Substitutions in a helical minibinder against a bacterial multi-ubiquitin domain-containing protein

Target sequence: MEREKDQQHDDHGKENVTITIDDNPWTVHRGHHTVAELKTLAGVPLAYDLDRVIDGKFEPLPDDGGVTIKGGEIFISHVKDGSSS

Starting binder, 70 residues: PSEEERRDRVLRAGLMALEEVSRHPRSSTFRRYRRILRRYLRRYRSFRDRGLVREIRRVIAEAERRARAQ

Predicted structure:
Amino acid sequence: MEREKDQQHDDHGKENVTITIDDNPWTVHRGHHTVAELKTLAGVPLAYDLDRVIDGKFEPLPDDGGVTIKGGEIFISHVKDGSSS
Amino acid sequence: PSEEERRDRVLRAGLMALEEVSRHPRSSTFRRYRRILRRYLRRYRSFRDRGLVREIRRVIAEAERRARAQ
């Protein structure tokens, strides 16, 4: 039983795709990225929230989480709401 | 695509999201989406599809009126 190599990496020729963050296009490698990485790329302060814009919802992304990029994703950043007193 | 075109895409997606959740105007999800979109509209003053901006504002206002009536 020969398993396909799921370690088949194309790091040397990683496919680049385009995403949108705060109305600007960014070229990134397809695959996994951290939320912090995306913020840094787009000049978004790490203290801001980042949401993925999907038809029908704004998907919150945890500050210490990740996202898999396939191309065409749209993100928006926004200042964290302060707690109302 | 231009900045204006990308903004139109965000507004269009946001309007779809907002319309779905506006059925529950006192929900935390509606309040979150409203907050995000209001801040987005304040961040940029130039939107090519002004009809989308107007429609987003109308949906918010209508949902808020419904929330008070309940």
């Amino acid at each position: 039983m020969e398993r396909e190599k799921d370690q088949q990496h194309d790091d040397h020729g990683k496919e680049n795709v385009t995403i949108t963050i705060d109305d600007n296009p960014w070229t990134v490698h397809r695959g996994h990225h951290t939320v912090a990485e995306l913020k840094t790329l787009a000049g978004v302060p790490l203290a801001y929230d980042l949401d993925r814009v999907i038809d029908g919802k704004f998907e919150p992304l945890p500050d210490d989480g990740g996202v898999t990029i396939k191309g065409g994703e749209i993100f928006i950043s926004h200042v964290k709401d302060g707690s109302s007193s | 695509p231009s900045e204006e075109e990308r903004r139109d895409r965000v507004l269009r997606a946001g309007l779809m999201a907002l319309e779905e959740v506006s059925r529950h105007p006192r929900s935390s999800t509606f309040r979150r989406y409203r907050r995000i979109l209001r801040r987005y509209l304040r961040r940029y003053r130039s939107f090519r599809d002004r009809g989308l901006v107007r429609e987003i504002r109308r949906v918010i206002a209508e949902a808020e009126r419904r929330a008070r009536a309940q």

The site lay across the target's strands and adjoining loops. The nonpolar F58, I74 and I76 offered surfaces for packing, while D22, D23, D51 and D81 supplied negative charge. The binder met them with two helices and a loop. All structures and effects described here were predicted by computation, and none was measured. Each trial was compared with the template, the best design up to that point. Substitutions always refer to the binder.

The first trial combined A17I and R43S and was predicted to be strongly deleterious. In helix 1, A17 had rested against target G56 and K57; in helix 2, R43 had formed a salt bridge with target D22 and a hydrogen bond to the S77 backbone. The variant had no reliable bound arrangement. Crowding by isoleucine or the short reach of serine could have been responsible.

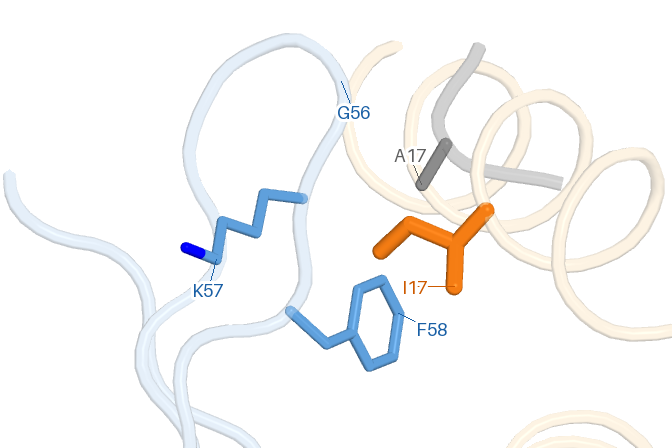
A17I is shown near target G56, K57 and F58, with the old side chain gray, the new one orange and target residues blue. In every panel, a dashed line is a polar contact in that particular model; the text counts only contacts that most of the models share.

V10L with R32A gave a much poorer predicted binder. V10 had packed against target I76, while R32, in helix 2, had paired with target D51 and lain against P60. Leucine is bulkier than valine, and alanine lacks arginine's length and charge, but without a dependable model neither could be singled out.

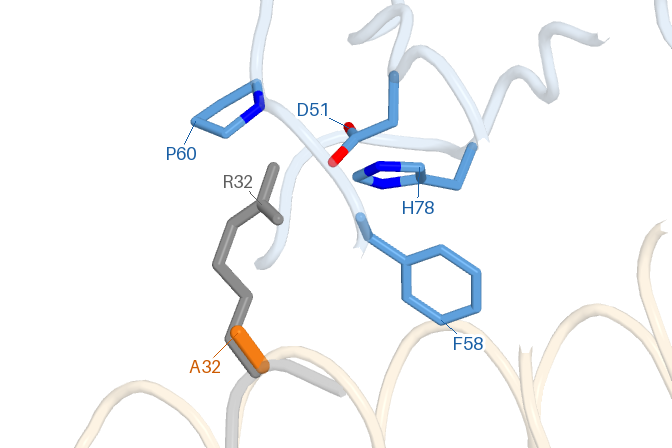
R32A is overlaid on the template's pose, near target D51, F58, P60 and H78.

R32H alone was expected to reduce affinity. The binder could no longer be placed with confidence. Histidine is shorter than arginine and mostly uncharged, so it may have been unable to span the distance to the target.

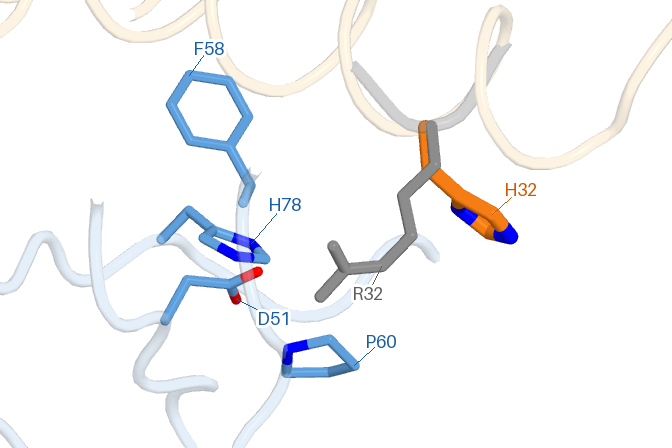
R32H is overlaid on the template's pose, beside target D51, F58, P60 and H78.

M16A was predicted to be neutral. The helix 1 methionine had packed against target D55, whereas alanine only grazed D55 and G56. A nonpolar contact with an acidic residue apparently contributed little.

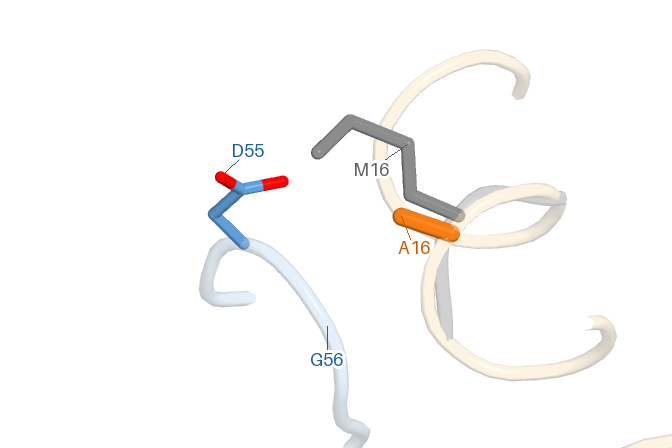
M16A is shown with target D55 and G56.

R7L was predicted to be damaging. Leucine preserved this helix 1 position's packing against target D23 but could not form arginine's salt bridge. Binder M16 and Y33 also lost contact with target D55 and K57, respectively. A purely nonpolar side chain seemed a poor neighbor for the carboxylate.

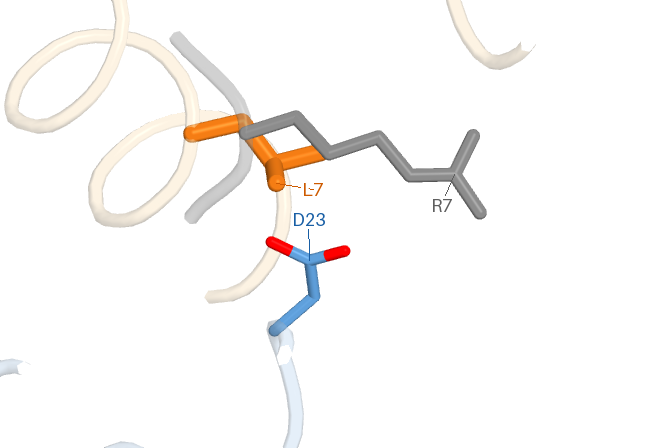
R7L is shown with target D23.

I36V yielded a poorer predicted binder. From helix 2, isoleucine had reached target F58, I76 and H78; valine, one carbon smaller, reached only F58. A new hydrogen bond from binder R32 to the F58 backbone did not compensate, suggesting that filling this space mattered.

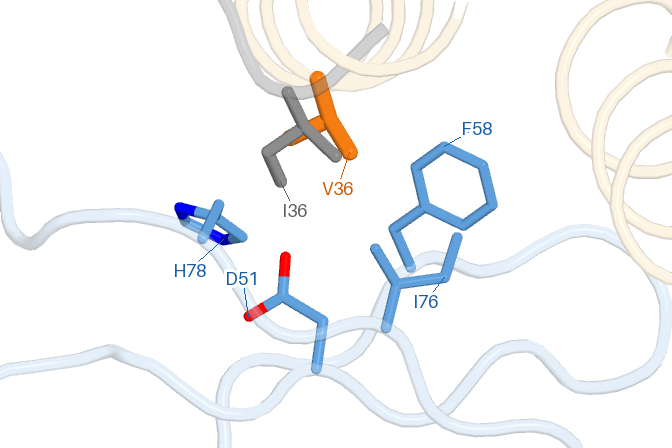
I36V is shown among target D51, F58, I76 and H78.

L37K was expected to reduce affinity sharply. The leucine, also in helix 2, had packed on target F58, and with lysine no credible complex emerged. The likely cost was a charge placed where the aromatic ring had enjoyed nonpolar cover.

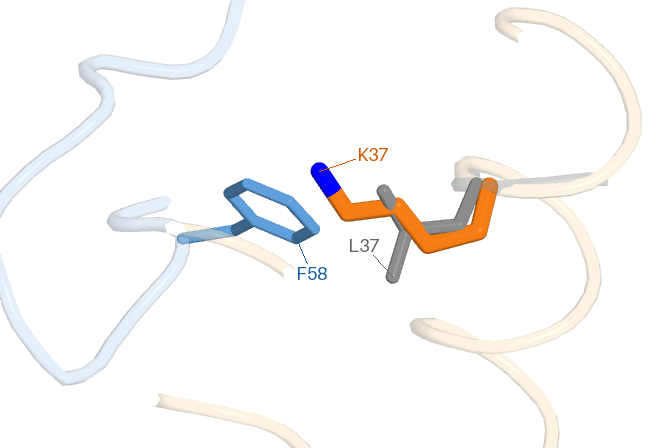
L37K is overlaid on the template's pose, near target F58.

Together, R7L and Y40R were predicted to be highly damaging. Y40, in helix 2, had hydrogen-bonded to target D23 and packed against D23 and I76. The variant's position was uncertain, but since R7L alone had cost less, replacing the ring beside I76 with a flexible, charged chain probably added to the harm.

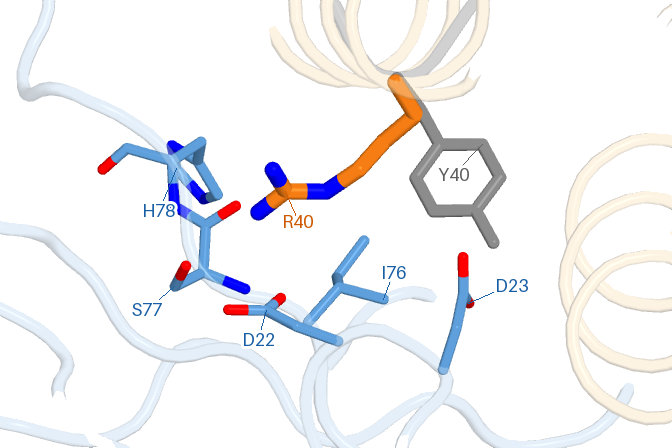
Y40R is overlaid on the template's pose, near target D22, D23, I76, S77 and H78.

R7Y with R32M was predicted to be tolerated, leaving the design about level with the template. Y7 packed on target D23 and hydrogen-bonded to it, while M32 exchanged arginine's contacts with target D51 and P60 for packing on H78 and D81. The binder shifted: its R6 gained a salt bridge to target D23, its V10 reached F58, and its E3 came near the like charge of D23. Both original salt bridges thus appeared dispensable in this rearranged complex.

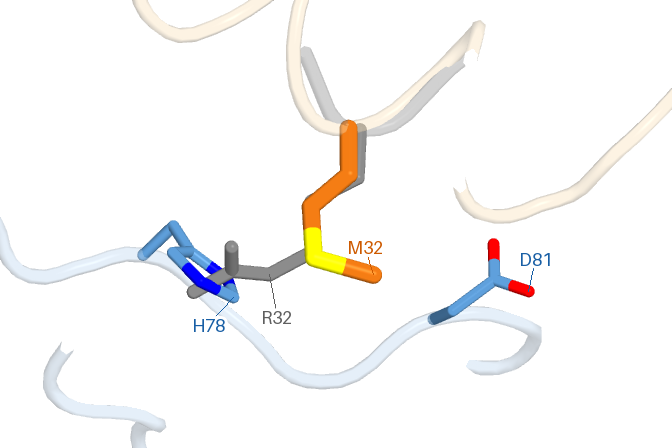
R32M is shown with target H78 and D81, with the old binder overlaid on the new pose.

R7Y paired with V10A made a far poorer predicted binder. No trustworthy arrangement replaced the old contacts with target D23 and I76. Because Y7 had been accommodated in the preceding trial, suspicion fell on the smaller nonpolar surface of A10, although the different partner substitutions left this unproven.

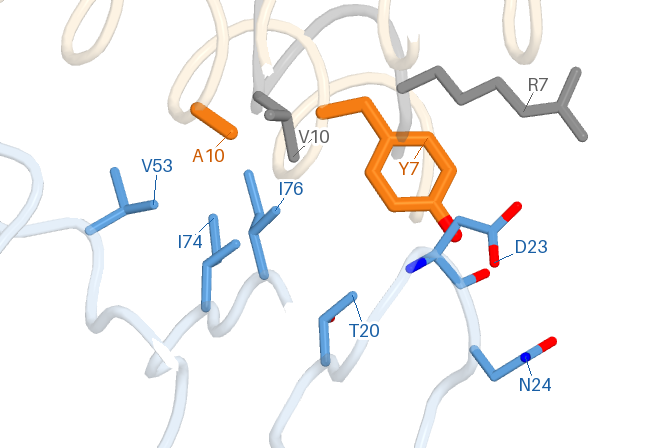
R7Y and V10A are shown near target T20, D23, I74 and I76.

The combination of A17N and E20Q was predicted to be severely deleterious. Binder E20, in helix 1, had made no consistent contact, whereas A17 had sat against target G56 and K57. The complex was poorly defined. Both larger replacements for A17 had accompanied steep losses, hinting at limited room, though neither was tested alone.

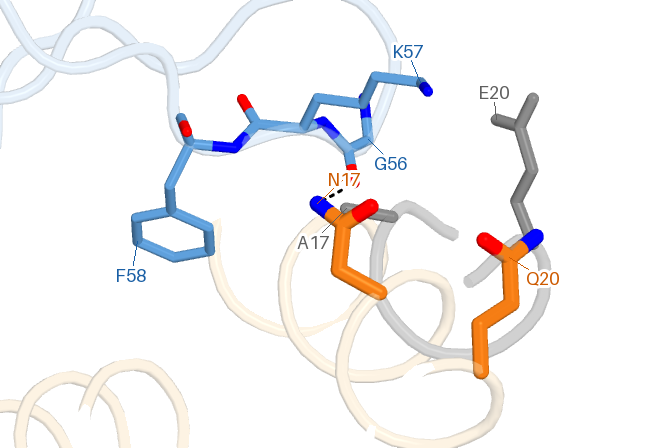
A17N and E20Q are shown with target G56, K57 and F58.

E20P with R35Q was expected to leave affinity about unchanged. Binder position 20 still had no regular partner. In helix 2, glutamine gave up R35's packing and salt bridge with target D81 and merely brushed S84. Binder Y33 also lost its contacts with target K57 and F58. The contacts did not explain why these losses, and a proline in a helix, cost so little.

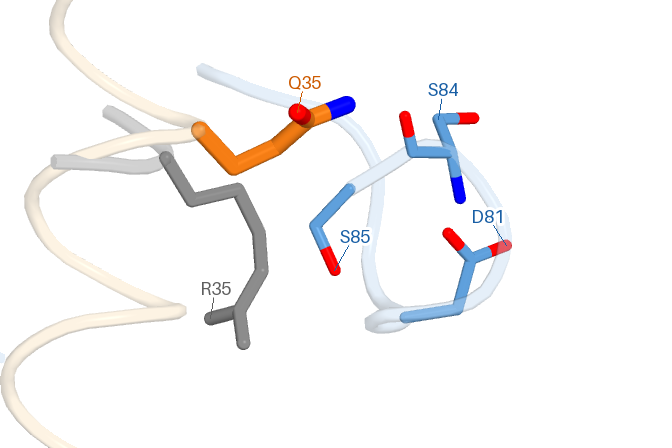
R35Q is shown with target D81, S84 and S85.

R7N with Y40W was predicted to be very damaging. Both original residues had made polar contacts with target D23, and Y40 had also covered I76. Asparagine shortened and neutralized one side chain while tryptophan enlarged the other, but the variant could not be positioned reliably, and this trial could not separate their effects.

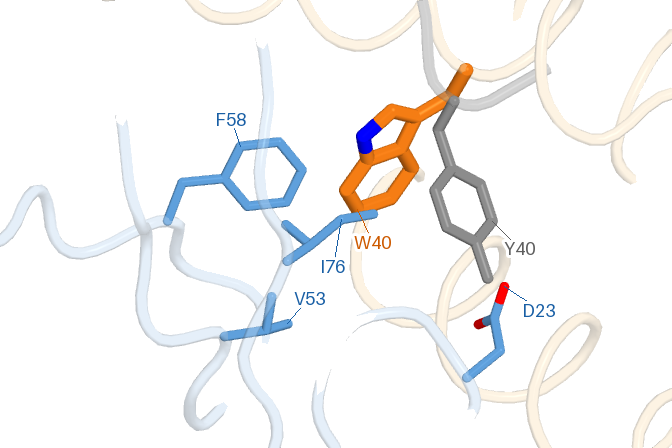
Y40W is shown near target D23, V53, F58 and I76.

A13N with R32A was expected to reduce affinity greatly. A13, in helix 1, had lightly touched target V53, D55 and G56, and R32 had paired with D51. No convincing complex was obtained. Asparagine may have crowded the surface, but R32A had now appeared in two heavy losses and could have contributed to both.

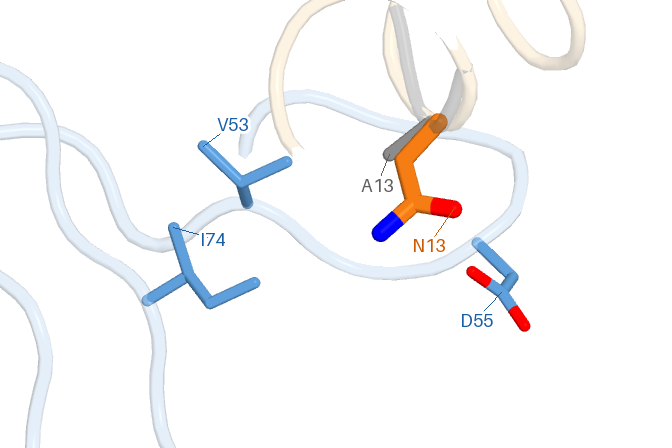
A13N is overlaid on the template's pose, near target V53, D55 and I74.

R35N was predicted to be neutral. Asparagine lost the salt bridge and scarcely reached target D81. Elsewhere, binder R32 gained a salt bridge to target D49, and binder R6 lost its hydrogen bond to the D23 backbone. As with glutamine, the charge at position 35 seemed expendable, perhaps because binder R39 also paired with D81.

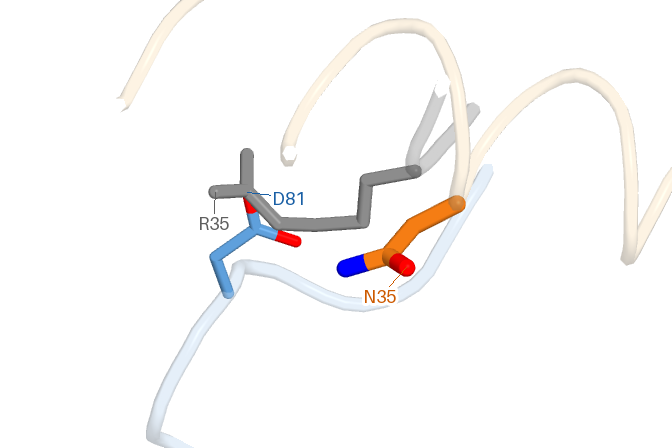
R35N is shown with target D81.

Y40W alone was predicted to be beneficial, and it became the new template. Tryptophan kept the packing on target I76 and traded tyrosine's contacts with D23 for packing on D22, while binder Y44 lost a hydrogen bond to the D22 backbone. The broader ring may have covered the surface well enough to outweigh the lost hydrogen bonds. The earlier loss with R7N therefore pointed to that substitution, alone or in combination with W40.

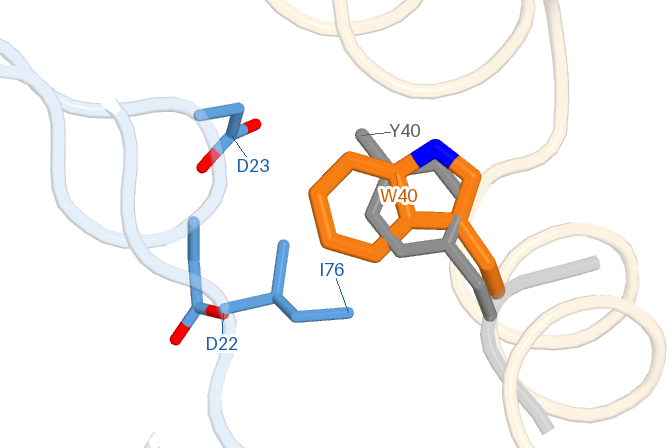
Y40W is shown with target D22, D23 and I76.

G14A and S28A, added to the W40 template, were expected to enhance affinity substantially, and both were carried forward. In helix 1, glycine had hardly reached target F58, whereas A14 packed against it. Binder A17 also gained F58, and V10 moved from target I76 to T20 and I74. Binder R7 lost its salt bridge to D23, and R9 its packing on I74. Position 28, in helix 2, had no lasting contact before or after. The methyl group against F58 was a plausible source of the gain, but alanine also favors helices more than glycine or serine does, so either substitution may have helped.

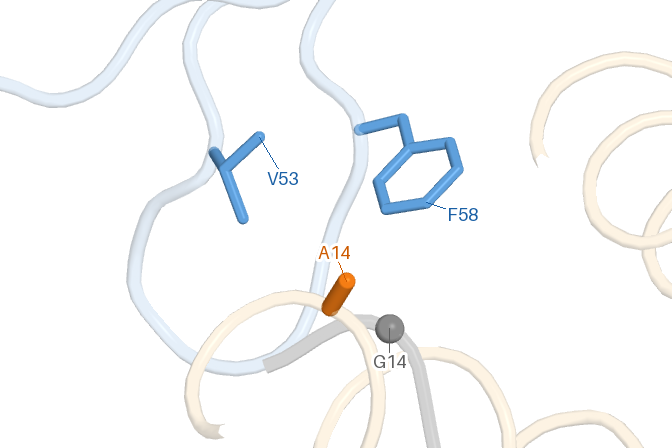
G14A is shown with target V53 and F58.

R32K, made on that template, was predicted to be strongly deleterious. Lysine retained the salt bridge to target D51, so the contacts did not account for the loss. Arginine's longer reach and flat guanidinium group may have mattered in this pose; positive charge alone was evidently insufficient.

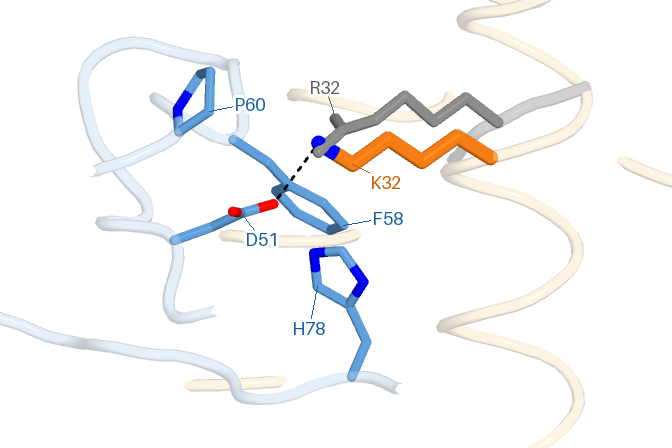
R32K is shown with target D51, F58, P60 and H78.

The best design carried G14A, S28A and Y40W. It was a far better predicted binder than the starting design, with a confidently modelled interface.

Final binder: PSEEERRDRVLRAALMALEEVSRHPRSATFRRYRRILRRWLRRYRSFRDRGLVREIRRVIAEAERRARAQ

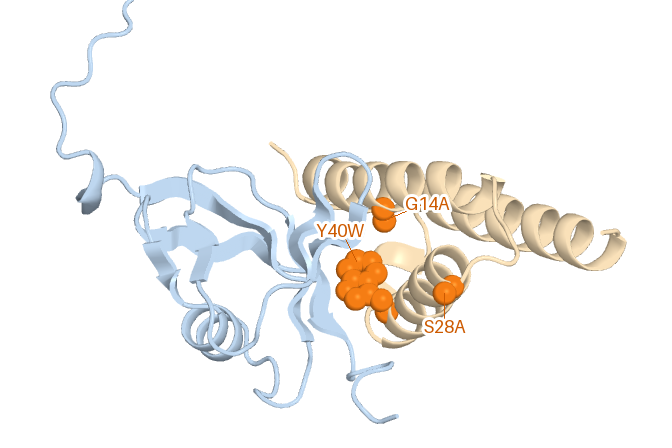
The final complex is shown with the target pale blue, the binder pale orange and the side chains that differ from the start as orange spheres.

The predictions favored close, largely nonpolar packing around target F58, supplied by binder A14, A17, Y33, I36 and L37. Alanine suited positions 14 and 17, position 36 preferred isoleucine to valine, and position 37 preferred leucine to a charged lysine. They also favored tryptophan at 40, which covered target I76 and hydrogen-bonded to D22 in the final model. Valine at 10, against target T20 and I74, was best retained, as were the small residues at 13 and 17, though the evidence there came only from paired substitutions.

Among the charged positions, the predictions favored arginine at 32, facing target D51. Lysine and histidine were poor replacements, and methionine was tolerated only alongside R7Y in a shifted pose. Leucine and probably asparagine were best avoided at 7, even though R7's salt bridge was absent from the final design. Positions 16 and 35 accepted smaller side chains with little predicted effect.